A phenylalanine on a β-strand is the landmark of this site, where strands lie beside a helix in a DUF2188 domain-containing protein from an unclassified Cupriavidus. The binder is a 119-residue nanobody. Every structure and binding outcome here is a computer prediction, and none has been measured.

Target sequence: MTCKANVHVIPHGKGWDVRQDGAAGARFHYDTMEDAIKAGTALAEREKVELMVHGMNGQLRFSSNMKH

Starting nanobody: QVKLQESGGGLVQPGESLTLSCAVSVRIFSSSTLGWYRQAPGKQREMVASISPGGFILYLDSVKGRFTVSRDNTKNTVKLQMNSLKPEDTAIYYCNAAAEEYGPLEFYWGQGTQVTVSS

Computed backbone of the complex, before any changes:
């Protein structure tokens, strides 16, 4: 059983949320996907968890290397 | 002066492998997120893979498991190992560096290398 709180970049409203599994809301909100990816990457790297980036239709578009 | 120089493109059969390599100017190499983008005819350029200065890697979902990005800090190169190539991987592949060394985030691009997978 893993308890890792992975990071997601998800469209929300007119921008993009950075959310973590298990959190009630967004950690961050950005106007652009690029800024959200930068922030999500920094968070995931710091906490040693994975990053999933979702497109406008909700489909997984990018994901980090899952080496664990 | 900032330069990115790709190599390793070519014509291959489905299922074969290629390794792309990109030499990146020493000034920006260690502090940049490095990556590979591709553009197929009639399509928009899309990110294929990126690797942060700390080694954090993202892949386009459709290439995950087949492509591997890596960086060699001693040779200032970023590589893309492309295995199990498919006709839909045919595109011009561009090396990219995203650097904040000169203020706001700056993107630097190589000239591109053609990868063609015959059908």
């Amino acid at each position: 059983m893993t308890c890792k709180a992975n990071v997601h970049v998800i469209p929300h409203g007119k921008g993009w949320d950075v959310r973590q599994d298990g959190a009630a809301g967004a950690r961050f909100h950005y106007d652009t996907m690029e800024d959200a990816i930068k922030a999500g990457t920094a968070l995931a790297e710091r906490e040693k968890v994975e990053l999933m980036v979702h497109g406008m239709n909700g489909q997984l578009r990018f994901s980090s290397n899952m080496k664990h | 002066q900032v330069k990115l120089q790709e190599s390793g493109g070519g014509l291959v059969q489905p299922g074969e492998s290629l390794t792309l390599s990109c030499a990146v100017s020493v000034r920006i190499f260690s502090s940049s997120t490095l990556g590979w983008y591709r553009q197929a005819p009639g399509k928009q350029r899309e990110m294929v893979a990126s690797i942060s200065p700390g080694g954090f890697i993202l892949y386009l979902d459709s290439v995950k498991g087949r492509f591997t990005v890596s960086r060699d800090n001693t040779k200032n190169t970023v590589k893309l190992q492309m295995n199990s190539l498919k006709p839909e991987d045919t595109a011009i592949y561009y090396c990219n560096a995203a650097a904040e060394e000169y203020g706001p985030l700056e993107f630097y691009w190589g000239q591109g290398t053609q990868v063609t997978v015959s059908s």

Residues are numbered sequentially along each chain, not by an antibody scheme. That phenylalanine, target F62, meets the binder's framework residues M47 and L60. Binder I57, Y59 and D61 form backbone hydrogen bonds with target N65, S63 and R61, while binder F56 and L58 rest against target L51 and its neighbours. Each round mutates the parent sequence, meaning the best binder so far.

Q: Does F56→Q give this binder better predicted affinity than the parent sequence has?

A: No, far poorer predicted affinity. In CDR2, F56 lies between the target's helix (T41, A44, E45) and strands (L51, S64). With glutamine, the binder has no reliable placement, which suggests that a flexible, polar side chain cannot replace the broad ring.

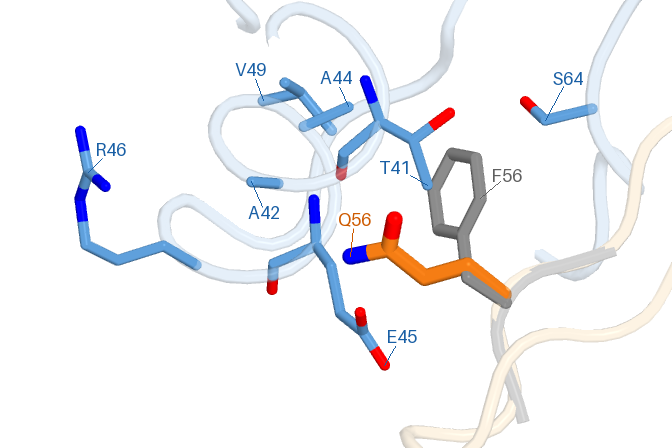
F56→Q is overlaid on the parent's pose, with the old side chain gray, the new one orange, and target residues including T41, E45 and S64 blue. In every panel, a dashed line is a polar contact in that particular model; the discussion ignores those that don't recur across predictions.

Q: Relative to the parent sequence, would L58→R be expected to raise or lower binding?

A: Lower it sharply, most likely. L58, also in CDR2, sits against target L51, S63 and S64, and the arginine variant yields no convincing complex. A long, charged side chain is probably hard to bury beside the target's leucine.

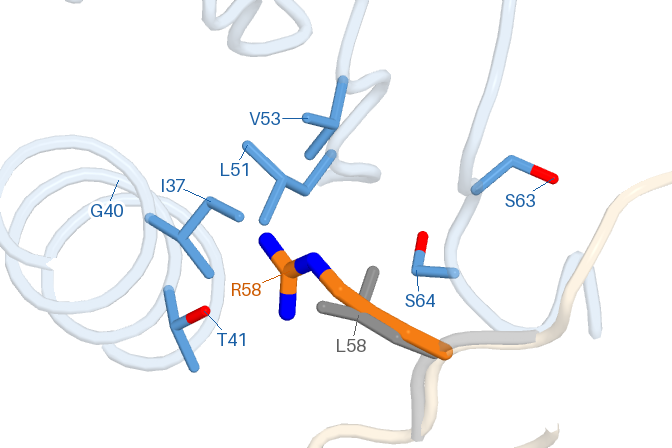
L58→R is overlaid on the parent's pose near target I37, L51 and V53.

Q: Would you expect F56→G with L58→R to loosen this binder's hold?

A: Yes, the predicted hold loosens greatly. Glycine removes the ring that reaches the target helix, arginine again puts charge near target L51, and no dependable pose emerges. L58→R is already damaging alone, so glycine's share is unknown.

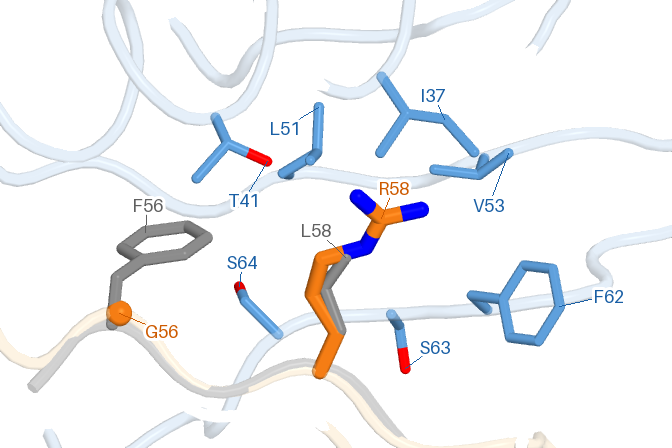
F56→G and L58→R are overlaid on the parent's pose near target T41, L51 and F62.

Q: Does I57→Q improve on the parent sequence's predicted affinity?

A: Yes, predicted affinity is far better. This CDR2 position makes the same backbone hydrogen bond with target N65 before and after, so the contacts do not explain the gain. Q57 is carried forward.

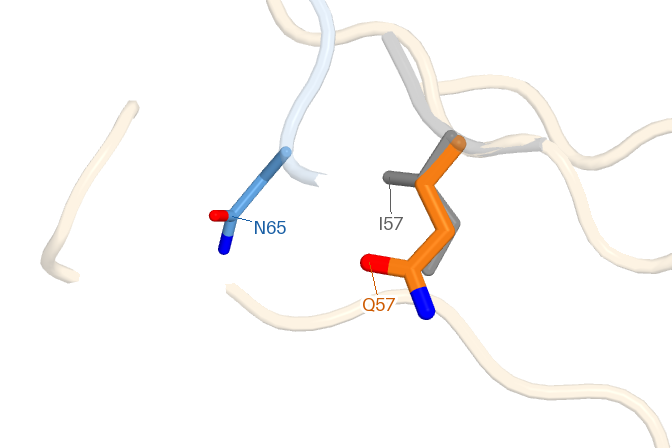
I57→Q is shown beside target N65.

Q: Would F56→H with L58→I be expected to raise or lower binding?

A: Lower it a great deal, most likely. In the current parent, F56 also reaches target M66, and L58 reaches target F62. The variant cannot be placed with confidence. Histidine is smaller and more polar than phenylalanine, and isoleucine branches nearer the backbone than leucine, so either could spoil the fit.

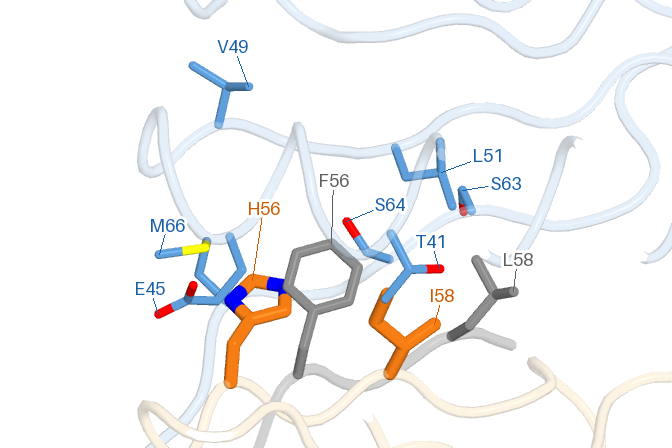
F56→H and L58→I appear with target T41, E45, L51 and M66.

Q: Would you expect A98→L to loosen the binder's hold?

A: Yes, the modelled hold loosens. In this parent, neither alanine nor leucine at this CDR3 position touches the target consistently, leaving the loss unexplained. A98 stays.

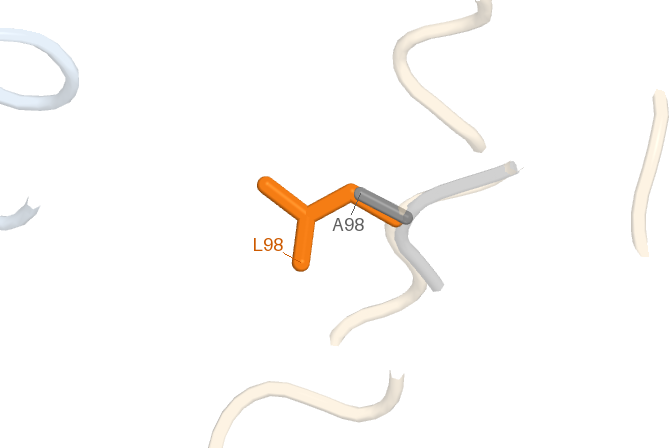
A98→L is shown with no target residue close enough to draw.

Q: Does T33→L give better predicted affinity than the parent sequence has?

A: Yes, better predicted affinity. T33 in CDR1 has no lasting contact, whereas leucine leans on target K38, plausibly along the lysine's hydrocarbon stem. Binder M47 and L58 also gain contact with target I37, and L58 with target V53, although binder D61 stops resting against target L60. The wider nonpolar contact may account for the gain, and L33 is kept.

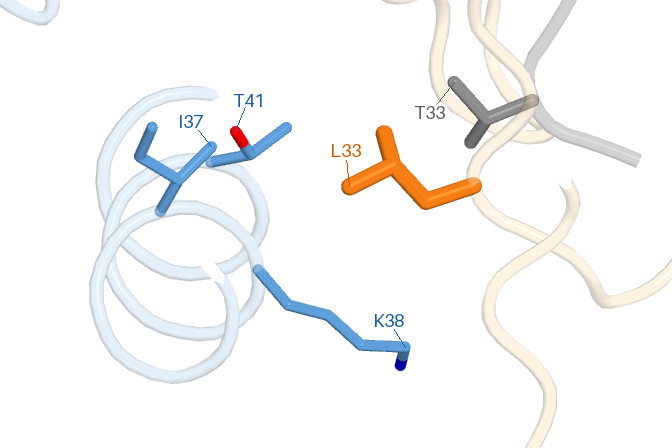
T33→L is shown with target I37, K38 and T41.

Q: Relative to the parent sequence, would L58→I alone be expected to raise or lower binding?

A: Lower it steeply, most likely. Leucine touches target I37, L51, V53, F62, S63 and S64. Isoleucine picks up target T41 but loses I37, V53 and S64. Since the two side chains are equal in size and similarly nonpolar, shape appears to decide the matter.

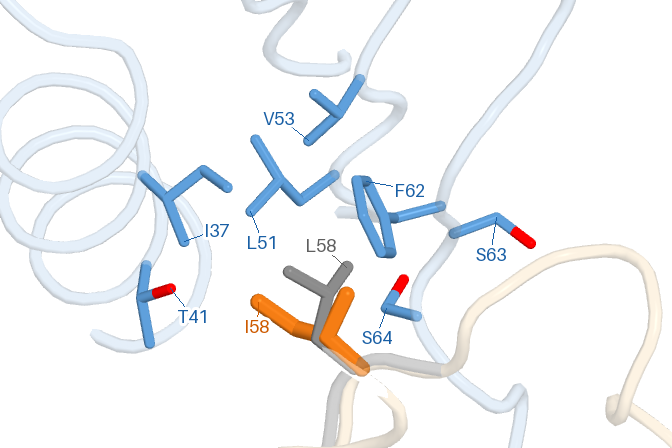
L58→I appears among target I37, T41, L51, V53 and F62.

Q: Would you expect L58→F with L105→Y to loosen the hold?

A: Yes, the computed hold is much looser, with no trustworthy pose. The parent's L58 occupies the nonpolar patch around target L51, and L105 in CDR3 lies against target D35 and K38. A rigid ring may fit poorly in either place, but this round cannot tell them apart.

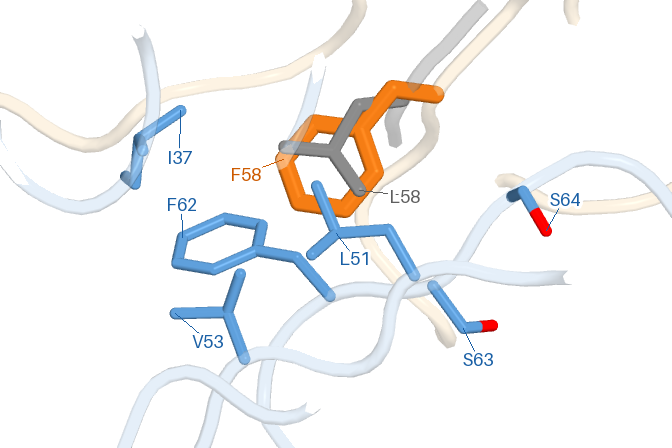
L58→F is shown with target I37, L51, V53 and F62.

Q: Does S52→D with L105→F give better predicted affinity?

A: No, far poorer predicted affinity, and the binder docks differently. In CDR2, S52 hydrogen-bonds to target E45, whereas D52 bonds to the backbone of target G13. Position 105 leaves target D35 and K38 for H8, I10, R19 and Q20, with a backbone bond to G22. Repulsion between the aspartate and target E45 could drive the move, though neither mutation is tested alone.

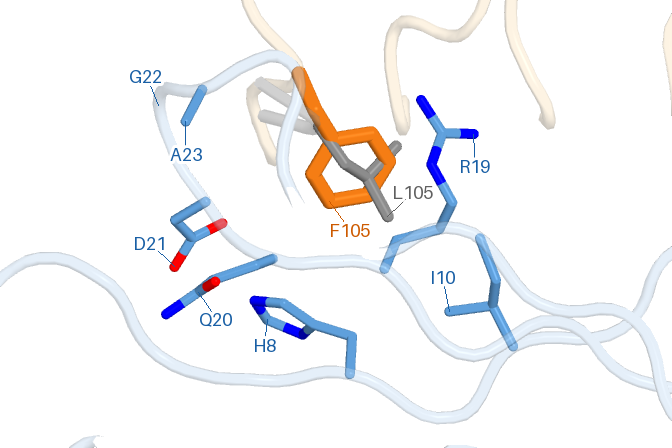
L105→F appears near target H8, I10, R19 and Q20, with the parent overlaid on the variant's pose.

Q: Would G54→S with L105→Y be expected to raise or lower binding?

A: Lower it substantially, most likely. G54 in CDR2 only grazes target E45, and serine adds a hydrogen bond to it. Tyrosine, however, loses the contacts that L105 makes with target D35 and K38. That loss may outweigh the new bond, or the loop may need glycine's flexibility.

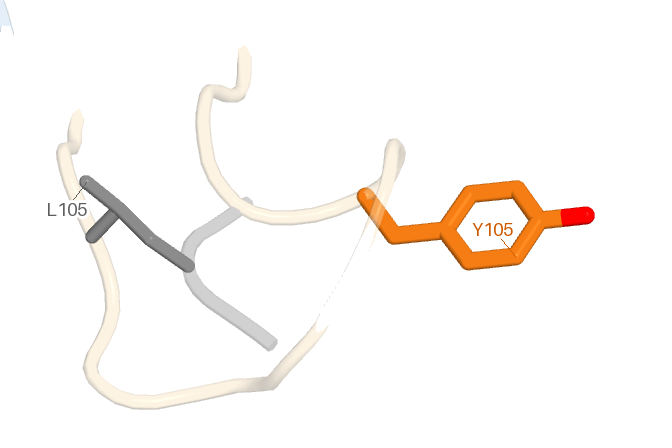
L105→Y is shown with the parent overlaid on the variant's pose and no target residue near enough to draw.

Q: Would you expect S31→V with F56→Y to loosen the hold?

A: No, the predicted hold tightens. Tyrosine keeps all of phenylalanine's contacts and adds hydrogen bonds to target S64 and the backbone of target V49 and L51, polar groups well suited to a hydroxyl. Position 31 in CDR1 has no stable contact either way. Tyrosine is thus the likelier cause, though it is not isolated, and both mutations are kept.

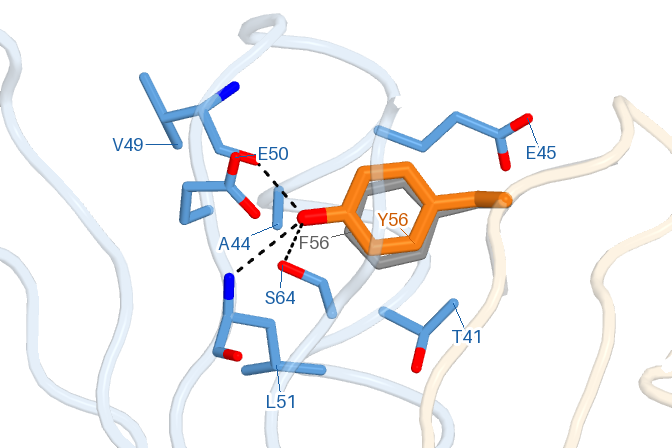
F56→Y is shown with target T41, E45, V49, L51 and S64.

Q: Does A98→L with F107→S give better predicted affinity than the parent sequence has?

A: Yes, better predicted affinity. By now A98 touches target K38, and leucine extends to target E34 as well. In the same loop, replacing F107 with serine gives up a contact with that glutamate. A98→L was unfavorable earlier, so perhaps serine makes room for it, or the intervening mutations have changed its surroundings. Both join the parent sequence.

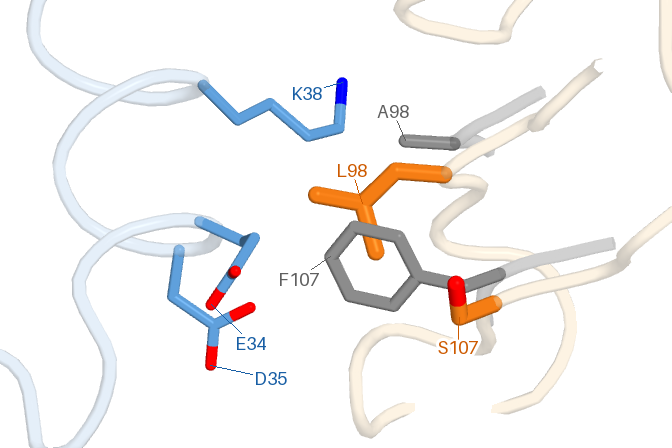
A98→L and F107→S appear with target E34, D35 and K38.

Q: Would L33→I with Y56→F be expected to raise or lower binding?

A: Lower it markedly, most likely. I33 loses target I37 and only brushes K38, while F56 lacks tyrosine's hydrogen bonds and its contact with target M66. Binder M47 and L58 also part from target I37, and binder L98 from target K38. Both mutations plausibly contribute.

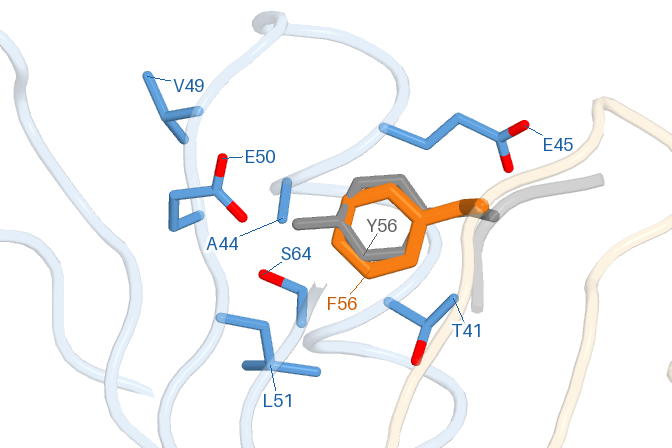
Y56→F is shown with target A44, V49, L51 and S64.

Q: Would you expect Y56→N with L58→E to loosen the hold?

A: Yes, the modelled hold loosens severely, and no credible complex is found. Asparagine is probably too short to span target T41 to M66 as tyrosine does, and glutamate would bring charge to nonpolar target I37, L51 and V53.

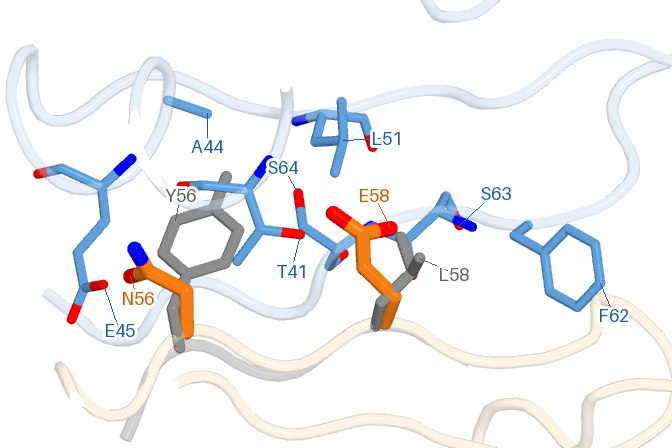
Y56→N and L58→E are overlaid on the parent's pose near target T41, L51 and F62.

Q: Does Y56→D improve on the parent sequence's predicted affinity?

A: No, predicted affinity is far poorer, and the binder's placement becomes uncertain. Aspartate has neither the ring nor the reach to bond with the backbone of target V49 and L51 as tyrosine does, and target E45 may repel it.

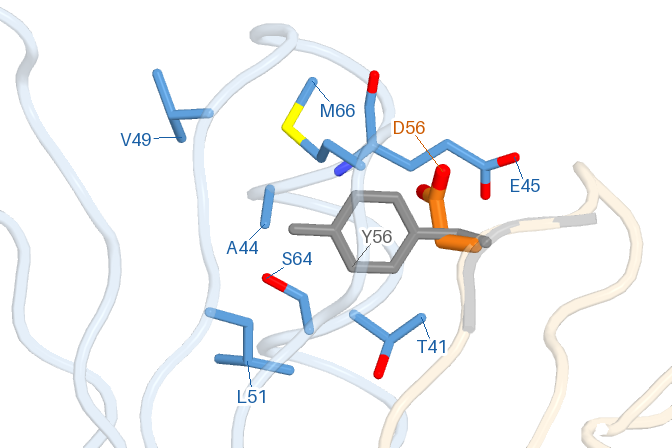
Y56→D is overlaid on the parent's pose near target E45, V49, L51 and M66.

Q: Relative to the parent sequence, would S52→N with L98→W be expected to raise or lower binding?

A: Lower it greatly, most likely. The parent's S52 bonds to target E45 and its L98 meets target E34 and K38, but the variant settles into no reliable pose. Both replacements are larger, so either might crowd the helix.

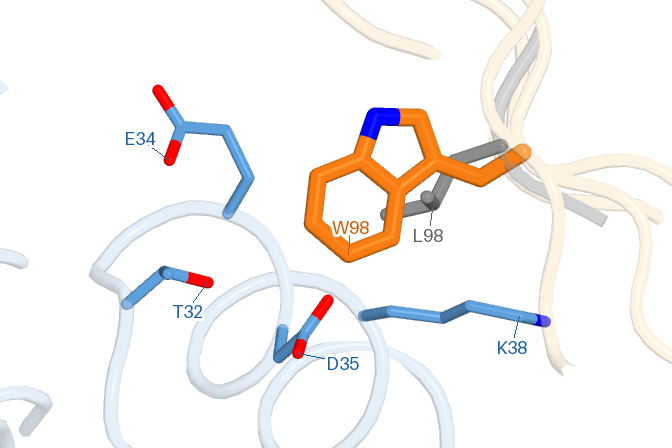
L98→W is overlaid on the parent's pose near target E34, D35 and K38.

The best design overall carries S31→V, T33→L, F56→Y, I57→Q, A98→L and F107→S. It is predicted to bind far better than the starting nanobody, with a confidently modelled interface.

Final sequence: QVKLQESGGGLVQPGESLTLSCAVSVRIFSVSLLGWYRQAPGKQREMVASISPGGYQLYLDSVKGRFTVSRDNTKNTVKLQMNSLKPEDTAIYYCNALAEEYGPLESYWGQGTQVTVSS

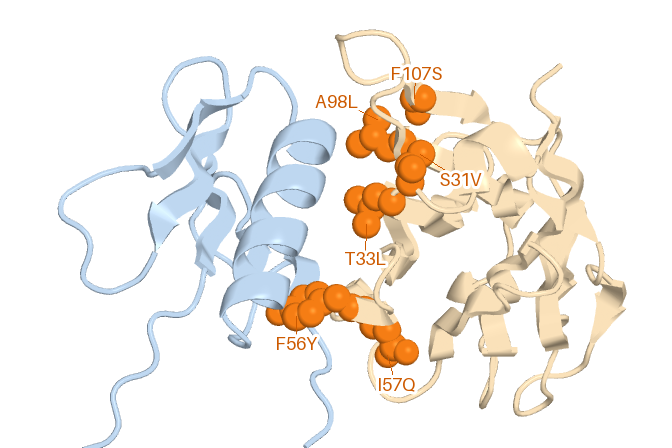
The whole final complex shows the target in pale blue, the binder in pale orange, and side chains that differ from the start as orange spheres.

Against this target, the predictions favor a binder centred on CDR2 positions 56 and 58. Position 56 suits a large aromatic ring between helix and strands, apparently best as tyrosine, which adds hydrogen bonds to target V49, L51 and S64. Position 58 suits leucine, fitted against target I37, L51, V53 and F62, where even isoleucine fares badly. Around them, binder Q57, Y59 and D61 pair with the target backbone, binder M47 and L60 cover target F62, and binder S52 bonds to target E45. Glutamine is strongly favored over isoleucine at 57, for reasons the contacts do not reveal.

Along the helix, the predictions favor leucines at binder positions 33, 98 and 105, gathered around target K38, although L98 is part of a gain only in a later parent and alongside S107. They disfavor small or charged residues or glutamine at 56, and charge or altered shape at 58. Variants with an aromatic residue at 105 or a replacement for S52 also fare poorly, but each carries a second mutation, so those cautions are less certain.